# Tuning a minibinder against a DUF7674 protein

The target is a DUF7674 domain-containing protein from Rhodobacterales, possibly a single domain of it: MELSEEISQCLGAFPEIEEFYSREEFLAATSFGNYVFFEDYFTEFVEEYGKSEYFFQRVGMFIETMATSKNVDTRNLAEIGVLEGLVNRRVDGVAAFLGQHSNKLLMNAFQRTKFDKEVWLRFQR

The starting design is a 66-residue minibinder: NSEGEEKTPEELLKEFFGYVPAMEKLAEKIAKLEELGLQPNAVKVIARELKAVIEKAIKVLEEYLS

Predicted structure:
């Protein structure tokens, strides 16, 4: 099975994902392409597994790597997939650890979601 | 017959319906981006991913119907 570069990098940065999902769920999650994996499965993992500031620092660093990629498709995936998914799931613990480029993308994601103004204000801090 | 494939008709249908949430997610994302008139490159990428999921689902149905 060939994984996308983005999924491969995510699994390398977060080996815990493979243990978090059953083997059947993991194979499915990595078979639907980048947008399903990141928006649904990765953000669910972050929501459920996120218990510490250290973990959210790792997430913030990974998102910033995507947000600064030379590949526009990777930057769009960070904005439209990852950050929209975190906003929709209200995973606000990551907000303090988002880098500069991730924060710019987050503003765009808020505009598209028309989501809860309270979530917006928490991310603005 | 049973040569080369280990899946039952029930397993094939279950696999097919496993693709439905992914298709729904990707179609909804495309529709939302199109409604807002934003990110045409992203819409194409997502549409290609949706096409790939649909093609996998079609192959499963073809095996079920064979």
């Amino acid at each position: 099975m060939e994984l996308s570069e983005e999924i491969s990098q995510c699994l390398g940065a977060f080996p815990e994902i493979e243990e978090f999902y059953s083997r059947e769920e993991f194979l499915a999650a990595t078979s639907f392409g980048n947008y399903v994996f990141f928006e649904d499965y990765f953000t669910e993992f972050v929501e459920e597994y996120g218990k510490s500031e250290y973990f959210f620092q790792r997430v913030g660093m990974f998102i910033e790597t995507m947000a600064t990629s030379k590949n526009v498709d990777t930057r769009n995936l960070a904005e439209i997939g990852v950050l929209e998914g975190l906003v929709n799931r209200r995973v606000d613990g990551v907000a303090a650890f988002l880098g500069q480029h991730s924060n710019k993308l987050l503003m765009n994601a808020f505009q598209r979601t028309k989501f809860d103004k309270e979530v917006w204000l928490r991310f603005q801090r | 017959n049973s040569e080369g494939e280990e899946k039952t008709p029930e397993e094939l249908l279950k696999e097919f319906f496993g693709y439905v949430p992914a298709m729904e997610k990707l179609a909804e994302k495309i529709a939302k981006l199109e409604e807002l008139g934003l990110q045409p490159n992203a819409v194409k990428v997502i549409a290609r991913e949706l096409k790939a999921v649909i093609e996998k689902a079609i192959k499963v149905l073809e095996e079920y119907l064979s």

The site is mostly helical. One stretch of the target, from Ser31 to Asp40, offers the aromatic rings of Phe32 and Tyr35, a short loop, and the acidic pair Glu39 and Asp40. Another helix presents Asn76, Glu79, Ile80 and Glu84, and Gln111 and Arg112 complete the site. The binder meets this surface with two helices and the loop between them.

Every structure and outcome here is a computed prediction, untested by experiment. Each round edits the current lead, the best design so far, and is judged against it.

## 1. What does Gly18Glu do?

Gly18, in the binder's first helix, only grazes the target's Phe32. Predicted affinity is lower with glutamate, so the starting design remains the current lead. The new carboxylate sits close to the target's Glu24, and repulsion between the like charges is the likely cost.

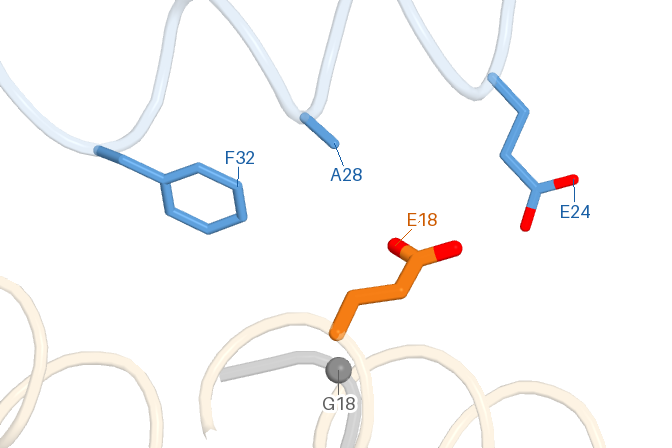
Gly18Glu beside the target's Glu24, Ala28 and Phe32, with the old side chain in gray, the new one in orange and target residues in blue. Each close-up shows one of several predicted models, with close polar atoms joined by dashes; the description keeps to bonds found in a majority of the models.

## 2. How does Glu49Ile fare?

Glu49, in the binder's second helix, lies against the target's Gly33 and Asn34 and hydrogen bonds to the backbone of Asn34 and Tyr35. The edit is predicted to be severely damaging and is dropped. The variant has no reliable binding pose. Isoleucine's side chain cannot accept hydrogen bonds, so it probably leaves that stretch of target backbone without a partner.

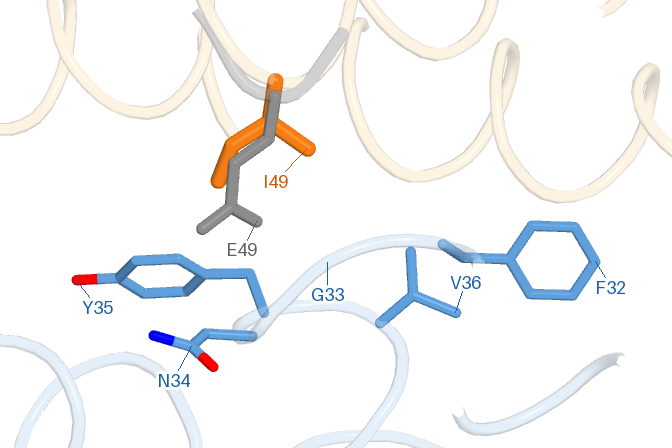
Glu49Ile overlaid on the earlier design's pose, with the target's Phe32 through Val36.

## 3. What comes of Ala22Val/Val45Phe?

In the binder's first helix, Ala22 rests on the target's Phe32, while Val45 in the second brushes the target's Tyr35 and Asp73. Together the edits are expected to reduce affinity sharply, and neither is kept.

Val22 still meets Phe32, and Phe45 reaches the target's Asp73, Leu77 and Ile80. Other contacts shift, however: the binder's Lys29 loses its salt bridge to target Glu39 and its hydrogen bond to the Ile80 backbone. The added bulk may push the binder out of register, though neither edit can be blamed individually.

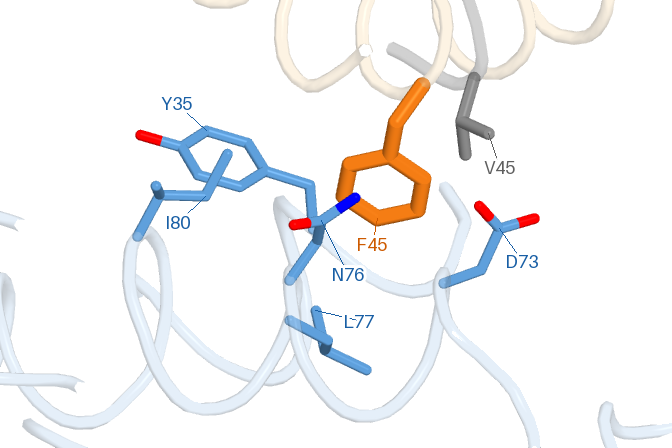
Val45Phe among the target's Tyr35, Asp73, Asn76, Leu77 and Ile80.

## 4. Where does Ile46Arg lead?

Ile46, on the binder's second helix, leans against the target's Tyr35. With arginine, predicted affinity is far lower, and the current lead stands. No dependable pose emerges. A long, charged side chain is probably hard to accommodate in this greasy spot near the target's Tyr35 and Ile80.

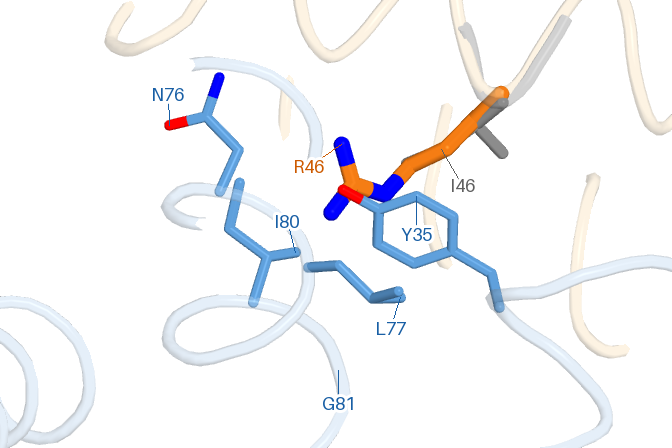
Ile46Arg overlaid on the earlier design's pose, with the target's Tyr35, Asn76, Leu77, Ile80 and Gly81.

## 5. What happens with Glu49Asp?

This edit keeps the charge of the binder's Glu49, which hydrogen bonds to the backbone of target Asn34 and Tyr35, but shortens it by one carbon. It is predicted to be very damaging and is set aside.

Asp49 makes the same contacts as glutamate did. The losses appear at the binder's Lys29, which gives up its salt bridge to target Glu39 and its hold on Ile80, while the first helix picks up contacts with Tyr35. Plausibly the whole binder has to shift for the shorter side chain to reach.

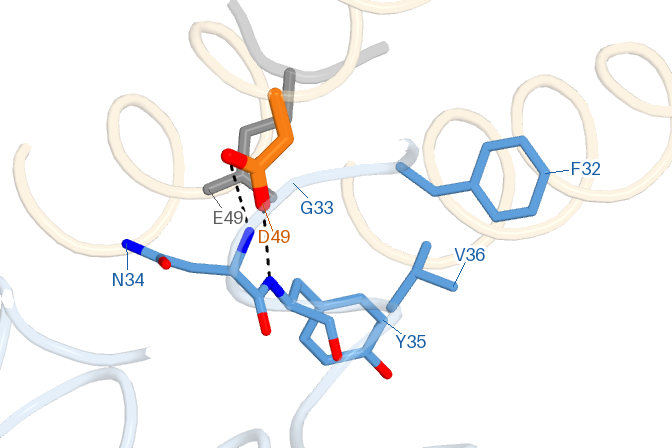
Glu49Asp next to the target's Phe32 through Val36.

## 6. What is the effect of Gln39His/Ile46Met?

Gln39, in the binder's connecting loop, touches the target's Ile80, and Ile46 sits against the target's Tyr35. The pair is expected to enhance affinity, and this variant becomes the current lead.

His39 keeps the Ile80 contact and adds a hydrogen bond to the target's Glu79, while Met46 stays on Tyr35. The binder's Ala22, Lys29 and Val45 also settle against the target's Val36, Glu39 and Tyr35, respectively. Histidine can offer both a flat face and a hydrogen bond donor, and flexible methionine may ease the fit, but the credit cannot be divided between them.

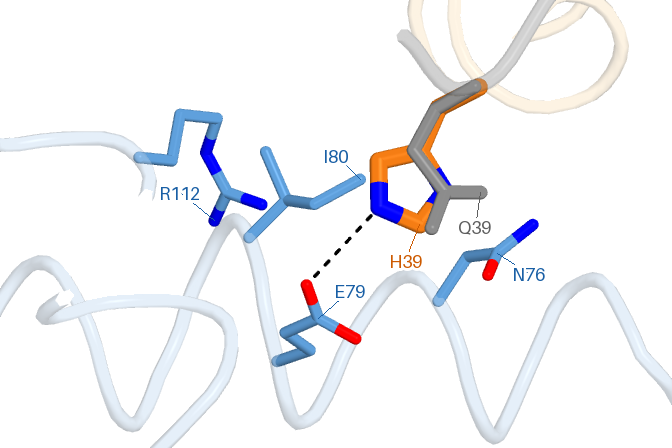
Gln39His with the target's Asn76, Glu79, Ile80 and Arg112.

## 7. What does Asn1Pro change?

Asn1 begins the binder's N-terminal tail and has no lasting contact with the target. Predicted affinity is essentially unchanged, so the current lead keeps its asparagine. Proline makes no stable contact either, which probably explains the indifference.

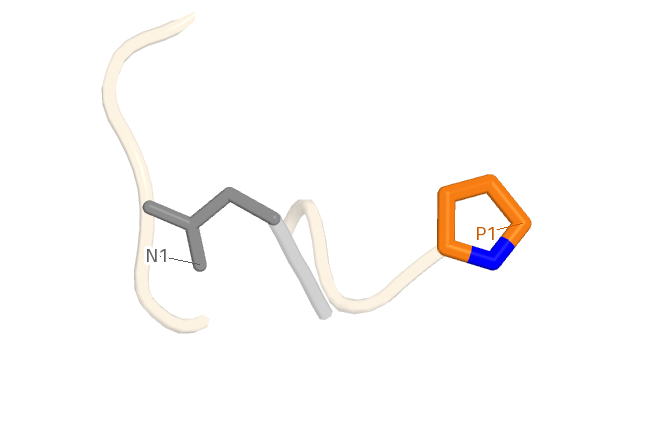
Asn1Pro with the old binder overlaid on the new pose and no target residue near enough to draw.

## 8. How does Lys29Asn play out?

From the binder's first helix, Lys29 forms salt bridges with the target's Glu39 and Glu84, lies along Ile80 and hydrogen bonds to its backbone. Asparagine is expected to reduce affinity greatly, and the lysine stays.

Asn29 manages only a hydrogen bond to Glu39. The binder's Lys32 picks up a salt bridge to Glu84, apparently without making up the loss. This acidic patch seems to need both the reach and the positive charge of lysine.

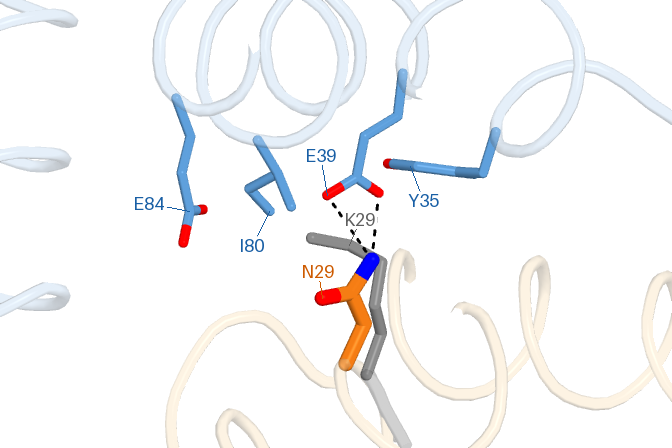
Lys29Asn facing the target's Tyr35, Glu39, Ile80 and Glu84.

## 9. What follows from Val60Ala?

Val60 lies late in the binder's second helix, without a persistent target contact. Alanine is predicted to be tolerated, but brings no gain and is not adopted. It too stays clear of the target, so side chain size here seems to matter little to the interface.

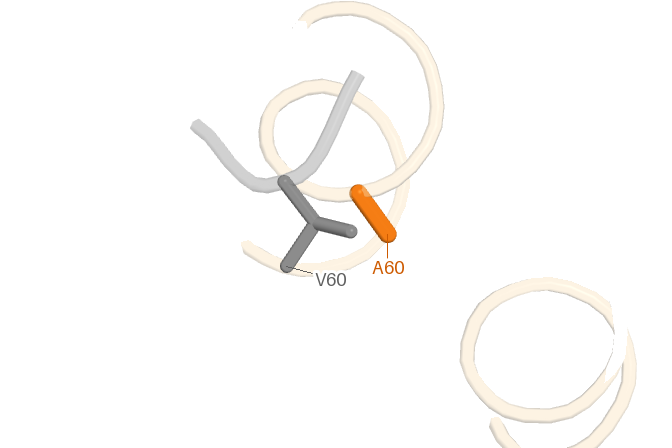
Val60Ala, with no target residue close enough to show.

## 10. How does Leu36Gln/Val53Asn turn out?

Leu36 ends the binder's first helix against the target's Arg112, and Val53 in the second helix touches the target's Phe32. Predicted affinity stays about level, and the current lead is retained.

Gln36 only skims Arg112, whereas Asn53 keeps contact with Phe32 and adds a hydrogen bond to its backbone. Both positions may simply accept polar residues, or a small loss and a small gain may cancel.

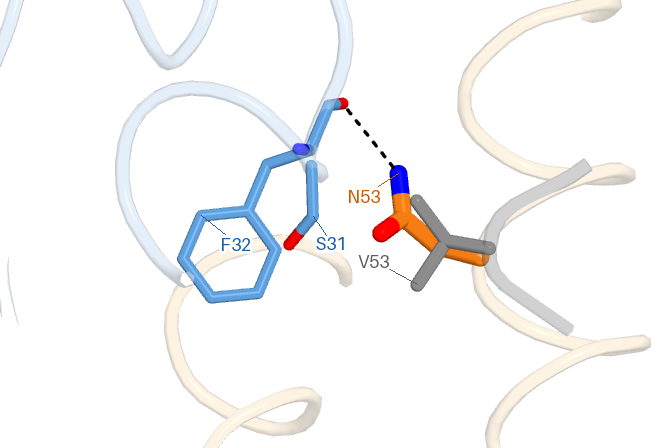
Val53Asn beside the target's Ser31 and Phe32.

## 11. What does Met46Leu bring?

The binder's Met46 rests against the target's Tyr35. Predicted affinity is lower with leucine, so methionine stays. Leu46 touches the same ring, and the contacts alone do not explain the drop. An unbranched chain may mold to this surface more easily.

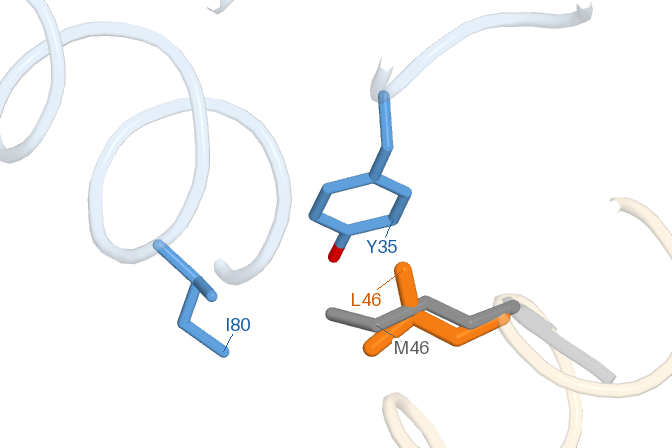
Met46Leu with the target's Tyr35 and Ile80.

## 12. What results from Leu26Asp/Leu38Met?

Leu26, in the binder's first helix, covers the target's Val36, and Leu38 in the loop lies against the target's Arg112. The combination is predicted to be highly damaging and is discarded. The model cannot place this variant with any confidence. Aspartate is the likelier culprit, since it puts a charge against a nonpolar side chain, but neither edit is tested alone.

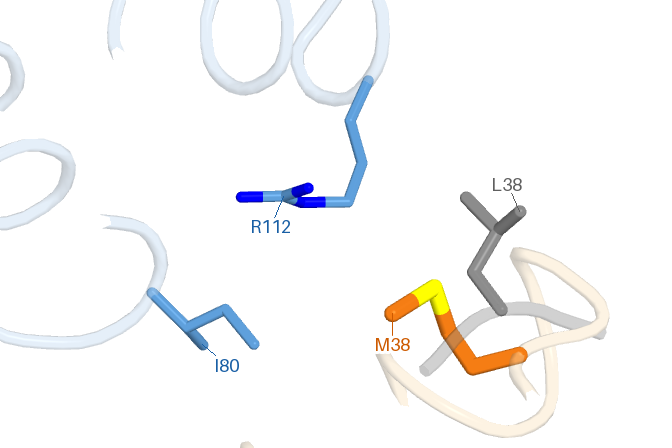
Leu38Met overlaid on the earlier design's pose, near the target's Ile80 and Arg112.

## 13. What does Lys14Phe do?

In the current lead, Lys14 on the binder's first helix forms a salt bridge with the target's Glu24. The edit is expected to leave affinity much as it was, and is not carried forward. Phe14 finds no lasting partner on the target. The lost salt bridge probably contributes little, as is common for ion pairs at an exposed rim.

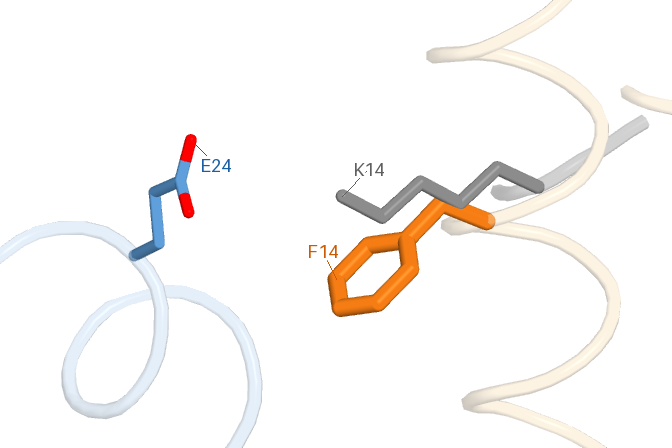
Lys14Phe and the target's Glu24.

## 14. How does Leu38Gln fare?

The binder's loop residue Leu38 makes a nonpolar contact with the target's Arg112. Glutamine is predicted to be advantageous, and the variant takes over as the current lead.

Gln38 hydrogen bonds to the target's Gln111 and Arg112, and the binder's Leu33 now touches Arg112 too. An amide probably suits these polar neighbors better than leucine does, while Leu33 supplies nonpolar contact.

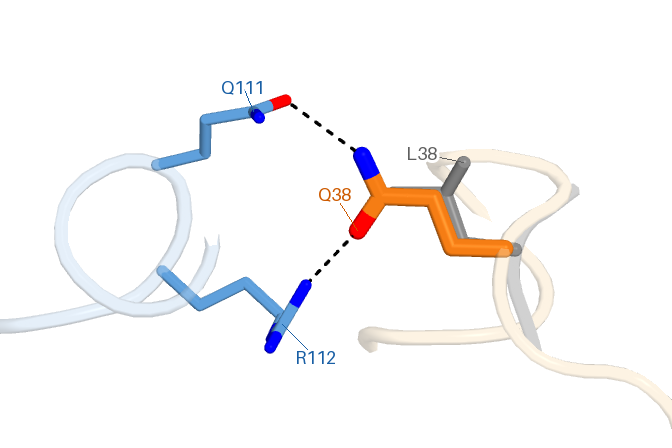
Leu38Gln alongside the target's Gln111 and Arg112.

## 15. What happens with Glu49Asp in this design?

In the current lead, Glu49 still touches the target's Gly33 and Asn34 and hydrogen bonds to the backbone of Asn34 and Tyr35. Aspartate is expected to reduce affinity, though less drastically than in round 5, and glutamate stays.

This time Asp49 loses the backbone hydrogen bonds and touches only Gly33. Both rounds suggest that aspartate is too short: it either keeps those bonds at the expense of other contacts, or lets them go.

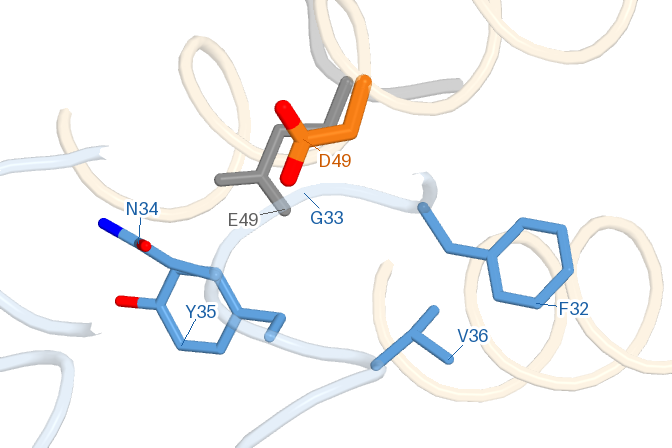
Glu49Asp with the target's Phe32, Gly33, Asn34, Tyr35 and Val36.

## 16. Where does Leu33Ala lead?

Leu33, in the binder's first helix, spans the target's Ile80 and Arg112. Predicted affinity is much lower with alanine, and the edit is rejected. Ala33 holds on to neither residue, and the binder's His39 loses a hydrogen bond it had been making to target Asn76. Leucine's bulk likely fills this space and helps position the neighboring loop.

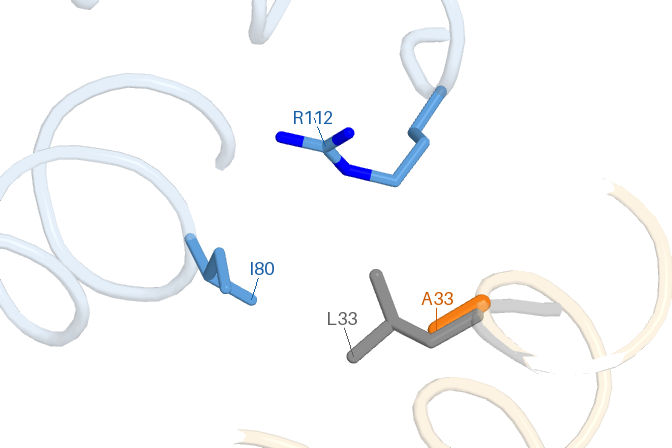
Leu33Ala with the target's Ile80 and Arg112.

## 17. What comes of Ser2Pro?

Ser2 belongs to the binder's N-terminal tail and makes no regular contact with the target. Proline is predicted to be neutral, leaving the current lead in place. Pro2 does not engage the target either, suggesting that the tip of the tail is a bystander.

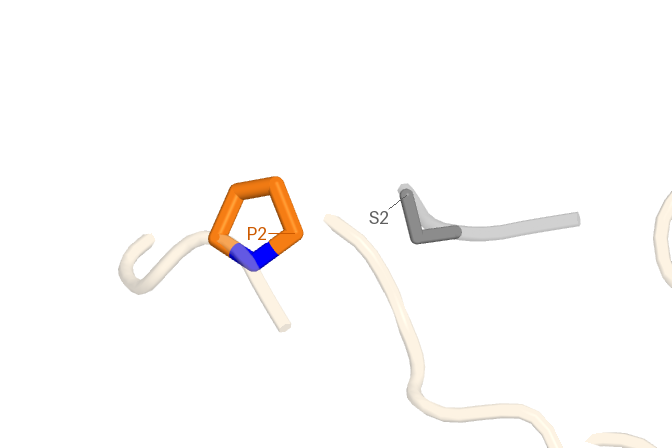
Ser2Pro with the old binder overlaid on the new pose and no target residue within drawing range.

## 18. What is the effect of Lys29Val/Glu49Phe?

The binder's Lys29 engages the target's Glu39, Glu84 and Ile80, while its Glu49 hydrogen bonds to the backbone of target Asn34 and Tyr35. Replacing both is expected to reduce affinity drastically, so neither edit is kept. No trustworthy pose is found. Their separate effects are unknown, but neither nonpolar side chain can make the polar bonds that earlier rounds suggest are important.

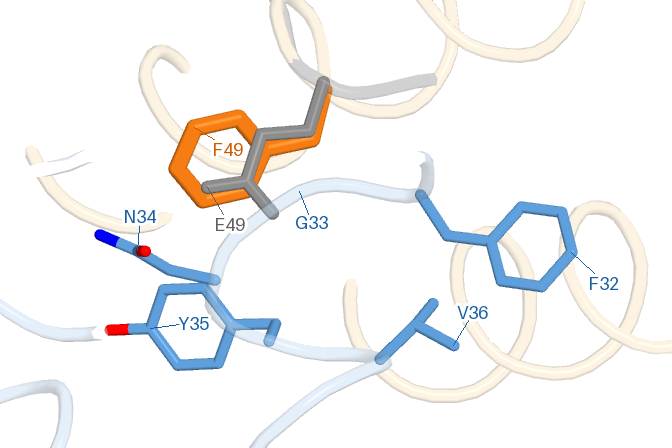
Glu49Phe overlaid on the earlier design's pose, with the target's Phe32 through Val36.

## What this target wants

The best design is the one from round 14, carrying Leu38Gln/Gln39His/Ile46Met: NSEGEEKTPEELLKEFFGYVPAMEKLAEKIAKLEELGQHPNAVKVMARELKAVIEKAIKVLEEYLS

Its interface is modelled with confidence, and its predicted affinity is far higher than that of the starting design.

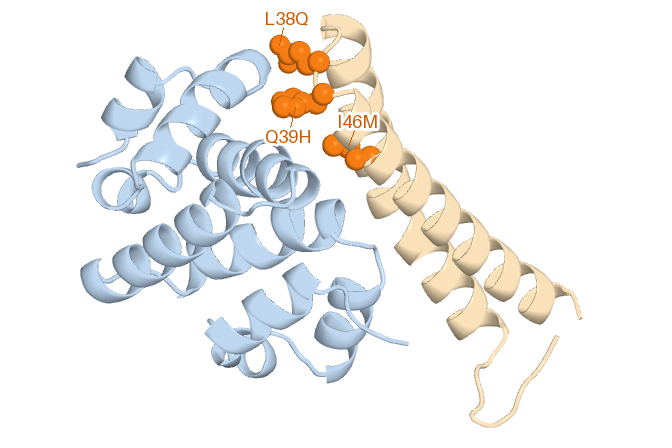
The final complex, with the target in pale blue, the binder in pale orange and the side chains that differ from the start as orange spheres.

The predictions favor two long, charged anchors on the binder. Lys29 serves the target's Glu39, Glu84 and Ile80 backbone, and Glu49 serves the backbone of target Asn34 and Tyr35. Even the conservative swap to Asp49 is predicted to cost affinity.

Around these, they favor well-fitted nonpolar side chains: Leu33 against the target's Ile80 and Arg112, and Met46, rather than leucine, against its Tyr35 and Ile80. The binder's Leu26 on target Val36 probably belongs here too. In the binder's loop, hydrogen bonding is favored, with Gln38 reaching the target's Gln111 and Arg112. His39, introduced only together with Met46, reaches the target's Asn76 and Glu79.

Binder positions 1, 2, 14 and 60 appear forgiving of the edits tried, as do 36 and 53 when changed together. The predictions argue against shortening the anchors or making them nonpolar, trimming Leu33, putting arginine at 46, enlarging 22 and 45 together, and placing an acid at 18 beside the target's Glu24.